Mutations in a minibinder against Stage V sporulation protein S

A lysine stands among isoleucines and alanines on a helix of Stage V sporulation protein S from Bacillota, placing a positive charge on a largely nonpolar stretch. This helix and the strand beside it form the site examined with an 86-residue helical minibinder. All structures and effects on binding are estimates from structure prediction, and none has been measured.

Target sequence: MEVLKVSAKSTPNSVAGALAGVIRERGAAEIQAIGAGALNQSIKAIAIARGLSPQVELTSFVSQPLQIFKLRVKNEQR

Starting binder: PSPEIYEEVFDVLDEIADAREDPERARELKRRLRALLSRLSDEQLEAELDFGRALLRLLGSPPEAAIQASTLIEAVQAVRRARRGQ

A model of the two together, with the target as the first chain:
């Protein structure tokens, strides 16, 4: 699974482009974020990616200690 | 619609979360949220509703994300009701 690391300073548009590219090539991606700010940028990036490719779907969320968040996103075929 | 609308929707959701101690600003921001969502098609609104429900189901423990998801869901449903019940 390809992993994208997101920070509070990440640009949601850039992350969304990278996310869409990974999903196109691999079918799925995992976002790792540390802290609430990074989590927020990750949610924005997923929303933008869904606007670009409506088949993109958030499929799982794992909250770990030390505010570590893992979000899995995949291309959902209908 | 262009990807910029979706980024702006979530920027407004952030501002609503930041305005939790300012109810008058929160109301203004919620009006803006509905105005942005009113520019989406019915299909796009359904997709936003699905995304908000996924956020709430998956992210319900972090309180900030749950509030944003509930606010998004409420706003989408308000726009859909206005379109059906004009």
């Amino acid at each position: 699974m390809e992993v994208l690391k997101v920070s509070a300073k990440s640009t949601p548009n850039s992350v969304a482009g990278a996310l869409a590219g990974v999903i196109r090539e691999r079918g799925a991606a995992e976002i790792q974020a540390i802290g609430a700010g990074a989590l927020n940028q990750s949610i924005k990036a997923i929303a933008i990616a869904r606007g670009l490719s409506p088949q993109v779907e958030l499929t799982s969320f794992v909250s770990q200690p030390l505010q570590i968040f893992k979000l899995r996103v995949k291309n959902e075929q209908r | 619609p262009s990807p910029e609308i979706y980024e702006e929707v979530f920027d407004v959701l952030d501002e609503i979360a930041d305005a939790r101690e300012d109810p008058e600003r929160a109301r203004e921001l919620k009006r803006r949220l509905r105005a942005l969502l009113s520019r989406l098609s019915d299909e796009q609104l359904e997709a936003e509703l699905d995304f908000g429900r996924a956020l709430l189901r998956l992210l319900g423990s972090p309180p900030e994300a749950a509030i944003q998801a509930s606010t998004l869901i409420e706003a989408v449903q308000a726009v859909r009701r206005a379109r059906r019940g004009q």

The starting binder has no reliably predicted position on the target. Each design adds one binder mutation to the best design so far and is compared with it.

F51R replaces a phenylalanine in the binder's third helix that has no assignable contacts at this stage. Predicted binding goes down. The arginine variant also lacks a dependable pose, so no contact explains the loss.

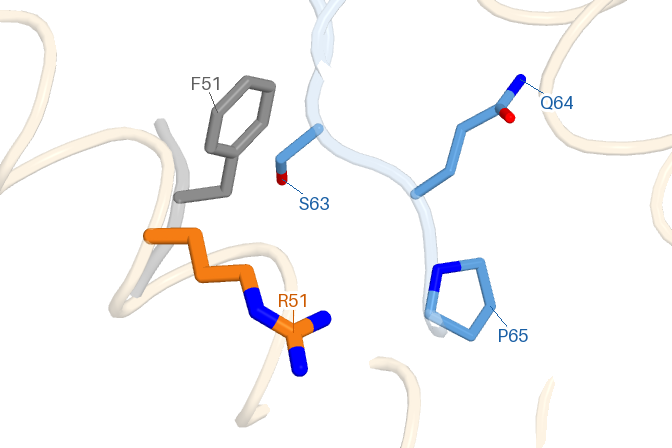
F51R near target Ser63, Gln64 and Pro65, with the old binder laid onto the new pose, the old side chain gray, the new one orange and target residues blue. These views use one predicted model apiece and draw its polar contacts as dashes; only those that persist from model to model count as bonds in the text.

L58M changes a leucine in the same helix, likewise without known partners. The mutation is predicted to weaken binding. Methionine is also nonpolar, though more flexible, but the complex remains too uncertain to suggest a cause.

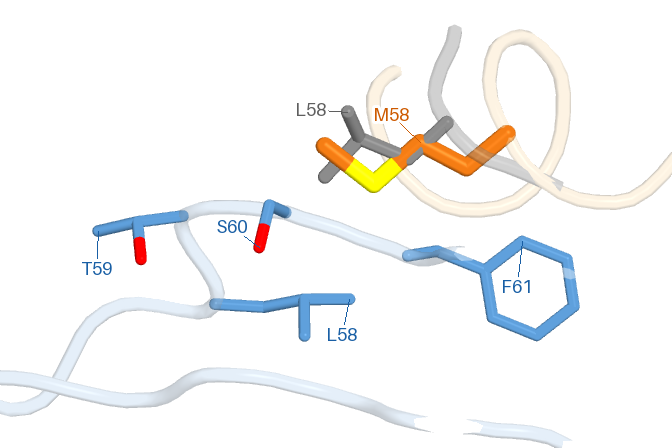
L58M with target Leu58, Thr59, Ser60 and Phe61.

A47S adds a hydroxyl to binder Ala47, another third-helix residue with no defined contacts. In this variant, predicted recognition of the target is greatly improved. The complex now has a credible pose, in which Ser47 hydrogen-bonds to target Arg50 through both backbone and side chain. The small polar group probably helps fix the helix against the arginine, and A47S is carried forward.

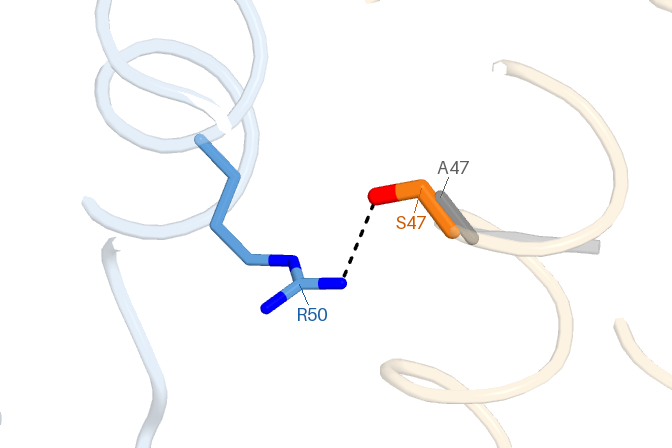
A47S with target Arg50.

E7D shortens Glu7, which lies against target Ile48 from the binder's first helix. Computed binding drops sharply, and the pose becomes uncertain. Aspartate keeps the charge but has one less methylene, which suggests that the nonpolar stem of glutamate matters beside the isoleucine.

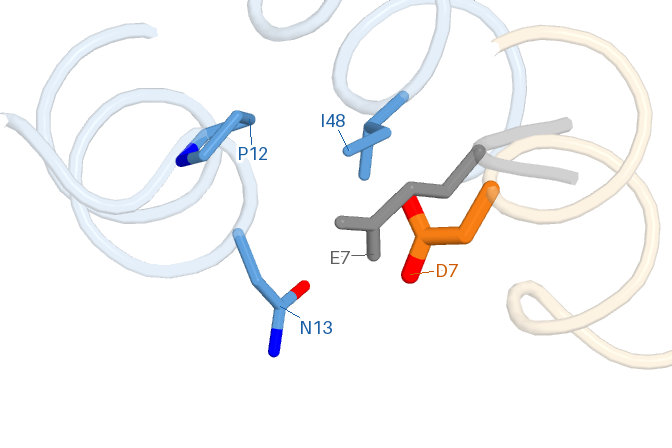
E7D laid onto the earlier design's pose, with target Pro12, Asn13 and Ile48.

F51D puts an acid in place of binder Phe51, which now rests on target Ile46, Ala47, Arg50 and Leu58. The mutation severely weakens modelled binding. No reliable pose remains. Although Arg50 offers an opposite charge, the patch is mostly hydrophobic, and a short carboxylate probably cannot replace the ring that covers it.

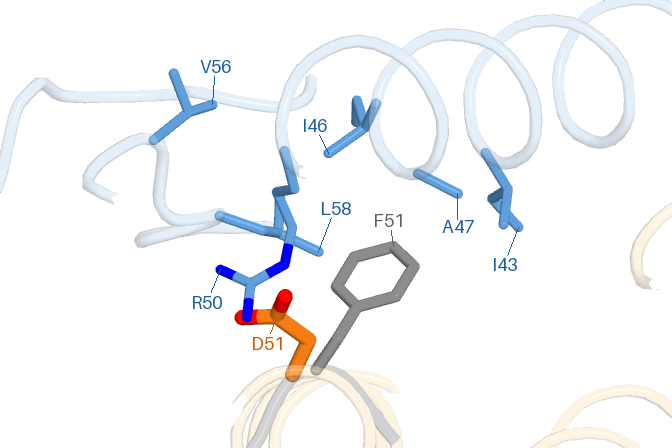
F51D laid onto the earlier design's pose, with target Ile43, Ile46, Ala47, Arg50, Val56 and Leu58.

D14N neutralizes Asp14 in the binder's first helix, which hydrogen-bonds to target Asn40 and forms a salt bridge with Lys44. Predicted recognition is poorer than in the best design so far. Asn14 keeps the hydrogen bond but loses the salt bridge, so the negative charge appears to be useful here.

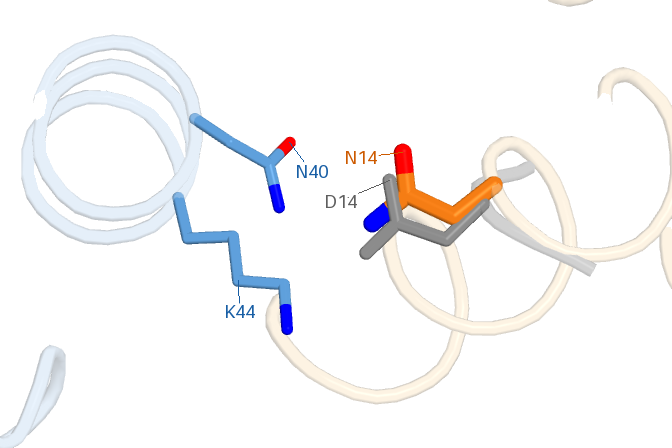
D14N with target Asn40 and Lys44.

D11P alters binder Asp11, one helical turn away, which also forms a salt bridge with target Lys44. Predicted binding falls steeply, and the binder can no longer be placed with confidence. Proline removes the charge and lacks the backbone NH that a helix needs, so it may distort the first helix as well.

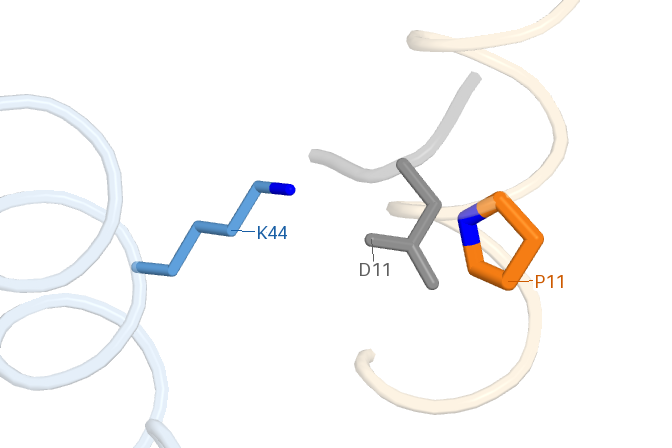
D11P with target Lys44.

D14E lengthens binder Asp14, the partner of target Asn40 and Lys44, by one methylene. The mutation is predicted to improve binding substantially. Glu14 makes the same hydrogen bond and salt bridge, so the kinds of contact alone do not explain the gain. Its longer reach may allow better geometry with both partners. D14E joins A47S in the best design so far.

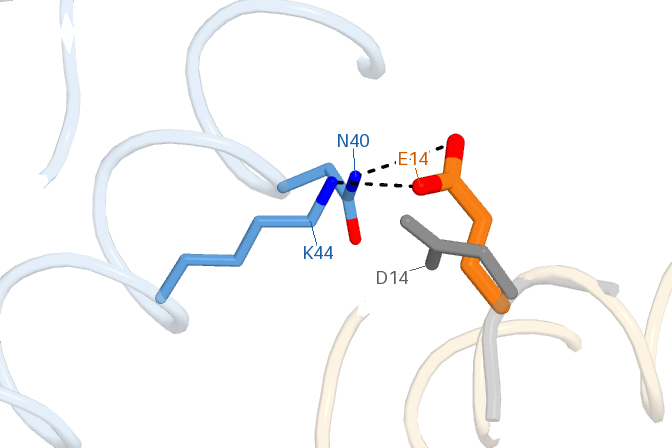
D14E with target Asn40 and Lys44.

L58K introduces a charge at binder Leu58, which lies against Leu58 and Ser60 of the target strand. In this variant, modelled recognition is much poorer. Lys58 still touches target Leu58 and meets Thr59 in place of Ser60, but it forms no salt bridge. An unpaired charge is probably a poor substitute for a branched nonpolar side chain on this surface.

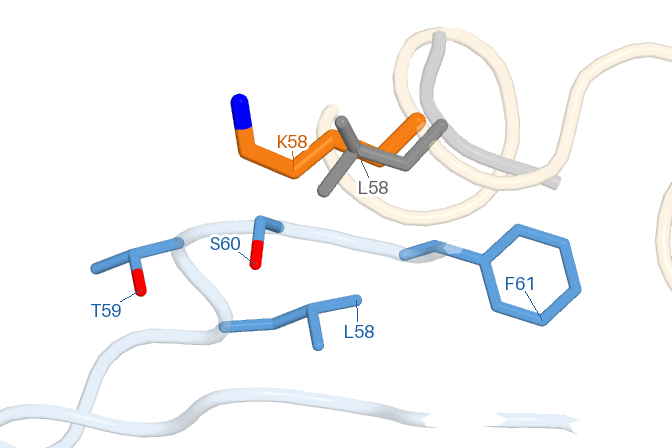
L58K with target Leu58, Thr59, Ser60 and Phe61.

D11N converts binder Asp11, with its salt bridge to target Lys44, into the corresponding amide. Predicted binding stays about the same, and the mutation is not kept. Asn11 hydrogen-bonds to the lysine, which seems sufficient while Glu14 supplies a charge. This suggests that proline's effect at this position involves more than the lost salt bridge.

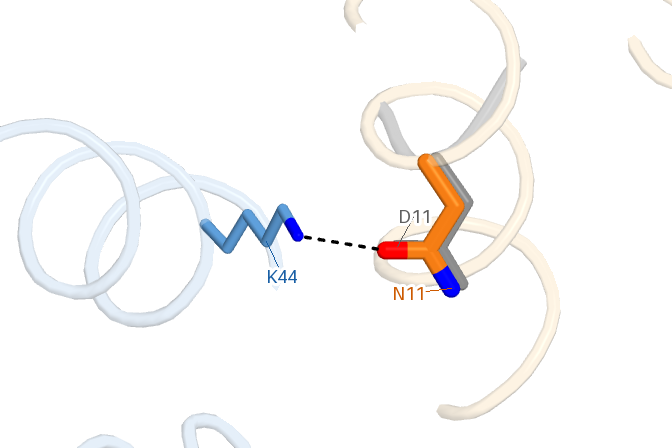
D11N with target Lys44.

F51D returns, now in the presence of Glu14, with binder Phe51 still covering target Ile46, Ala47, Arg50 and Leu58. It again weakens predicted binding by a wide margin and leaves no trustworthy pose. The improvement in the first helix apparently cannot compensate for losing the ring.

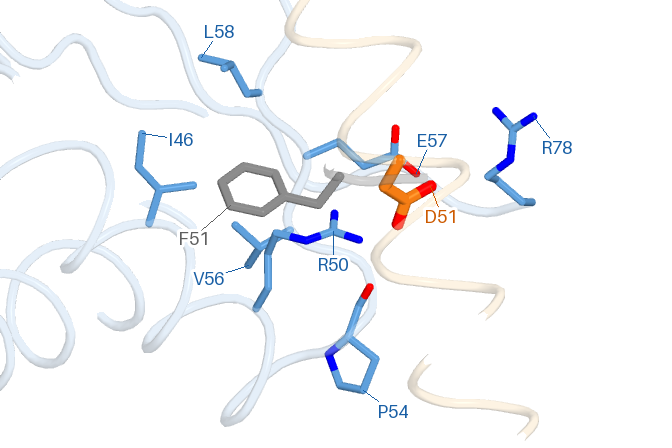
F51D laid onto the earlier design's pose, with target Ile46, Arg50, Pro54, Val56, Glu57, Leu58 and Arg78.

P62I changes a proline in the loop after the binder's third helix, where it makes no consistent contact with the target. Computed recognition is improved over the best design so far. Ile62 reaches target Leu39 and Phe61, and probably helps by extending the hydrophobic interface into the loop. P62I is carried forward.

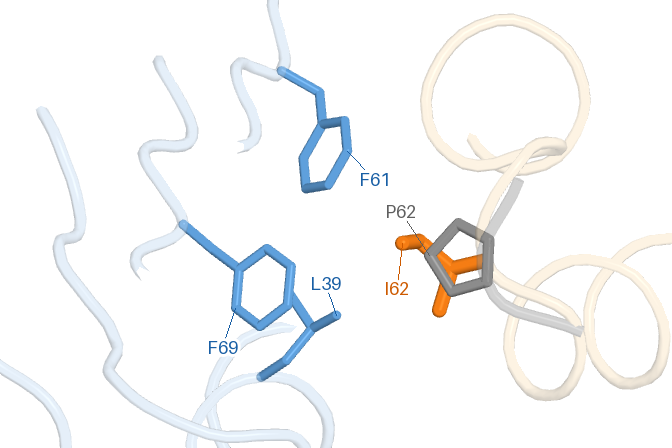
P62I with target Leu39, Phe61 and Phe69.

F10L reduces Phe10, which sits on target Ile43 and Ala47 from the binder's first helix. Predicted binding goes down sharply. Leu10 retains both neighbors and also touches Lys44, but packing is lost elsewhere, between binder Glu14 and target Asn40, binder Phe51 and target Leu58, and binder Ile62 and target Leu39. The larger ring may set the way both helices sit on the target.

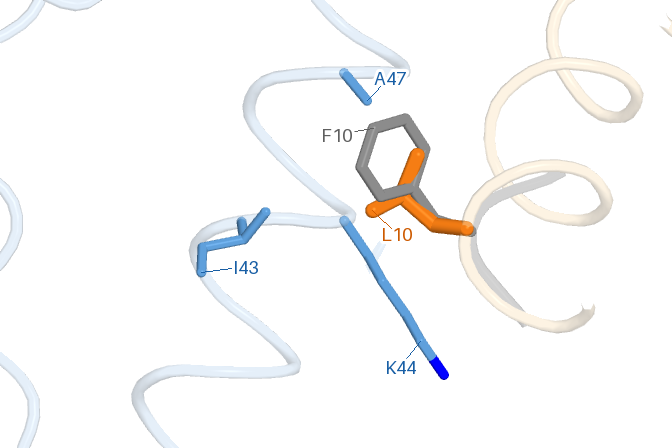
F10L with target Ile43, Lys44 and Ala47.

P3Y places an aromatic ring at binder Pro3, which touches target Leu52 from the start of the first helix. The mutation has essentially no effect on modelled binding and is not retained. Tyr3 touches the same leucine, while binder Ile62 loses contact with target Leu39. The extra bulk seems to bring no net benefit at this edge of the interface.

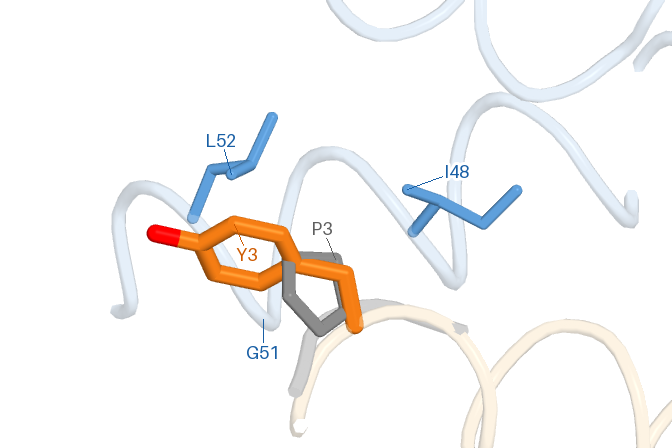
P3Y with target Ile48, Gly51 and Leu52.

L59Y enlarges Leu59 in the binder's third helix, which nestles among target Leu39, Ile43, Phe61 and Leu71. Predicted recognition is far poorer, and the pose is no longer dependable. Tyrosine is probably too long for this hydrophobic pocket, and its hydroxyl may find no partner there.

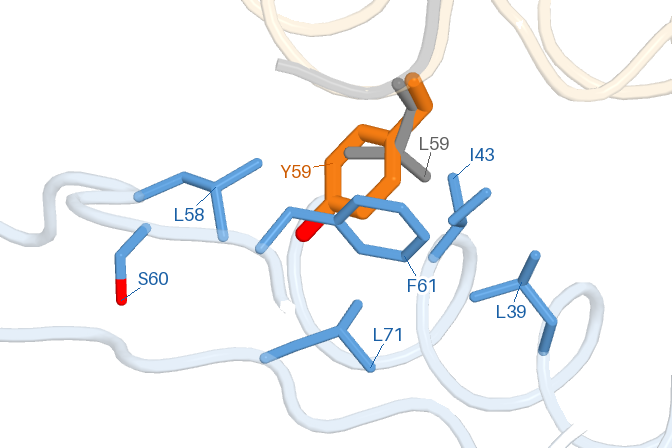
L59Y with target Leu39, Ile43, Leu58, Ser60, Phe61 and Leu71.

D11N is repeated with Ile62 present and binder Asp11 still paired with target Lys44. Computed binding again stays about level. Asn11 once more trades the salt bridge for a hydrogen bond, consistent with a position that tolerates a neutral polar group. Asp11 is retained.

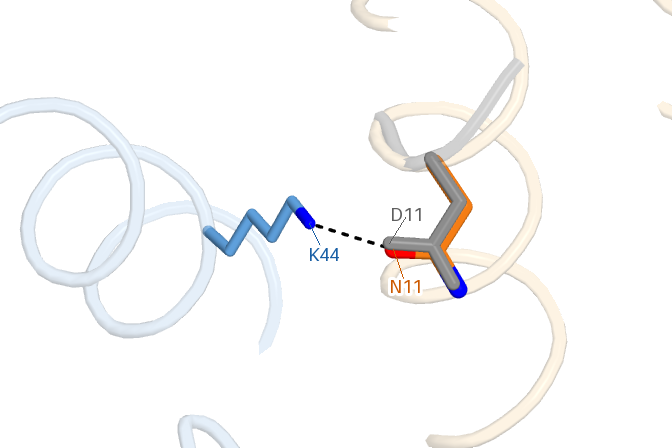
D11N with target Lys44.

The best design overall combines A47S, D14E and P62I. It has a confidently modelled interface and is predicted to bind far better than the starting binder.

Final binder: PSPEIYEEVFDVLEEIADAREDPERARELKRRLRALLSRLSDEQLESELDFGRALLRLLGSIPEAAIQASTLIEAVQAVRRARRGQ

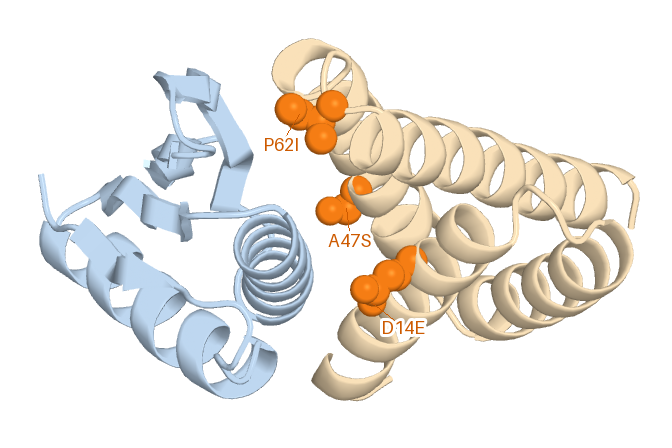
The whole final complex, with the target pale blue, the binder pale orange and side chains that differ from the start as orange spheres.

For this target, the predictions favor a hydrophobic center with well-fitted side chains. Binder Phe10 covers target Ile43 and Ala47, and binder Phe51 covers target Ile46, Ala47, Arg50 and Leu58, with an aromatic ring preferred over the alternatives tried at both positions. Leucines suit binder position 58, against the target strand, and position 59, in the pocket of target Leu39, Ile43, Phe61 and Leu71. Isoleucine at binder position 62 extends this nonpolar surface.

Around that center, the predictions favor a long acidic side chain at binder position 14 for target Asn40 and Lys44, and serine at position 47 for target Arg50. Position 7 does better with glutamate than aspartate against target Ile48. Position 11 accepts aspartate or asparagine beside target Lys44, and position 3 accepts proline or tyrosine. Binder Tyr6, Leu55 and Gln68 contact target Gly51, Ile43 and Asn40, respectively, but their contributions are untested. The changes predicted to be worth avoiding are charges at binder positions 51 and 58, shorter side chains at 7 and 10, loss of the charge at 14, proline at 11 and tyrosine at 59.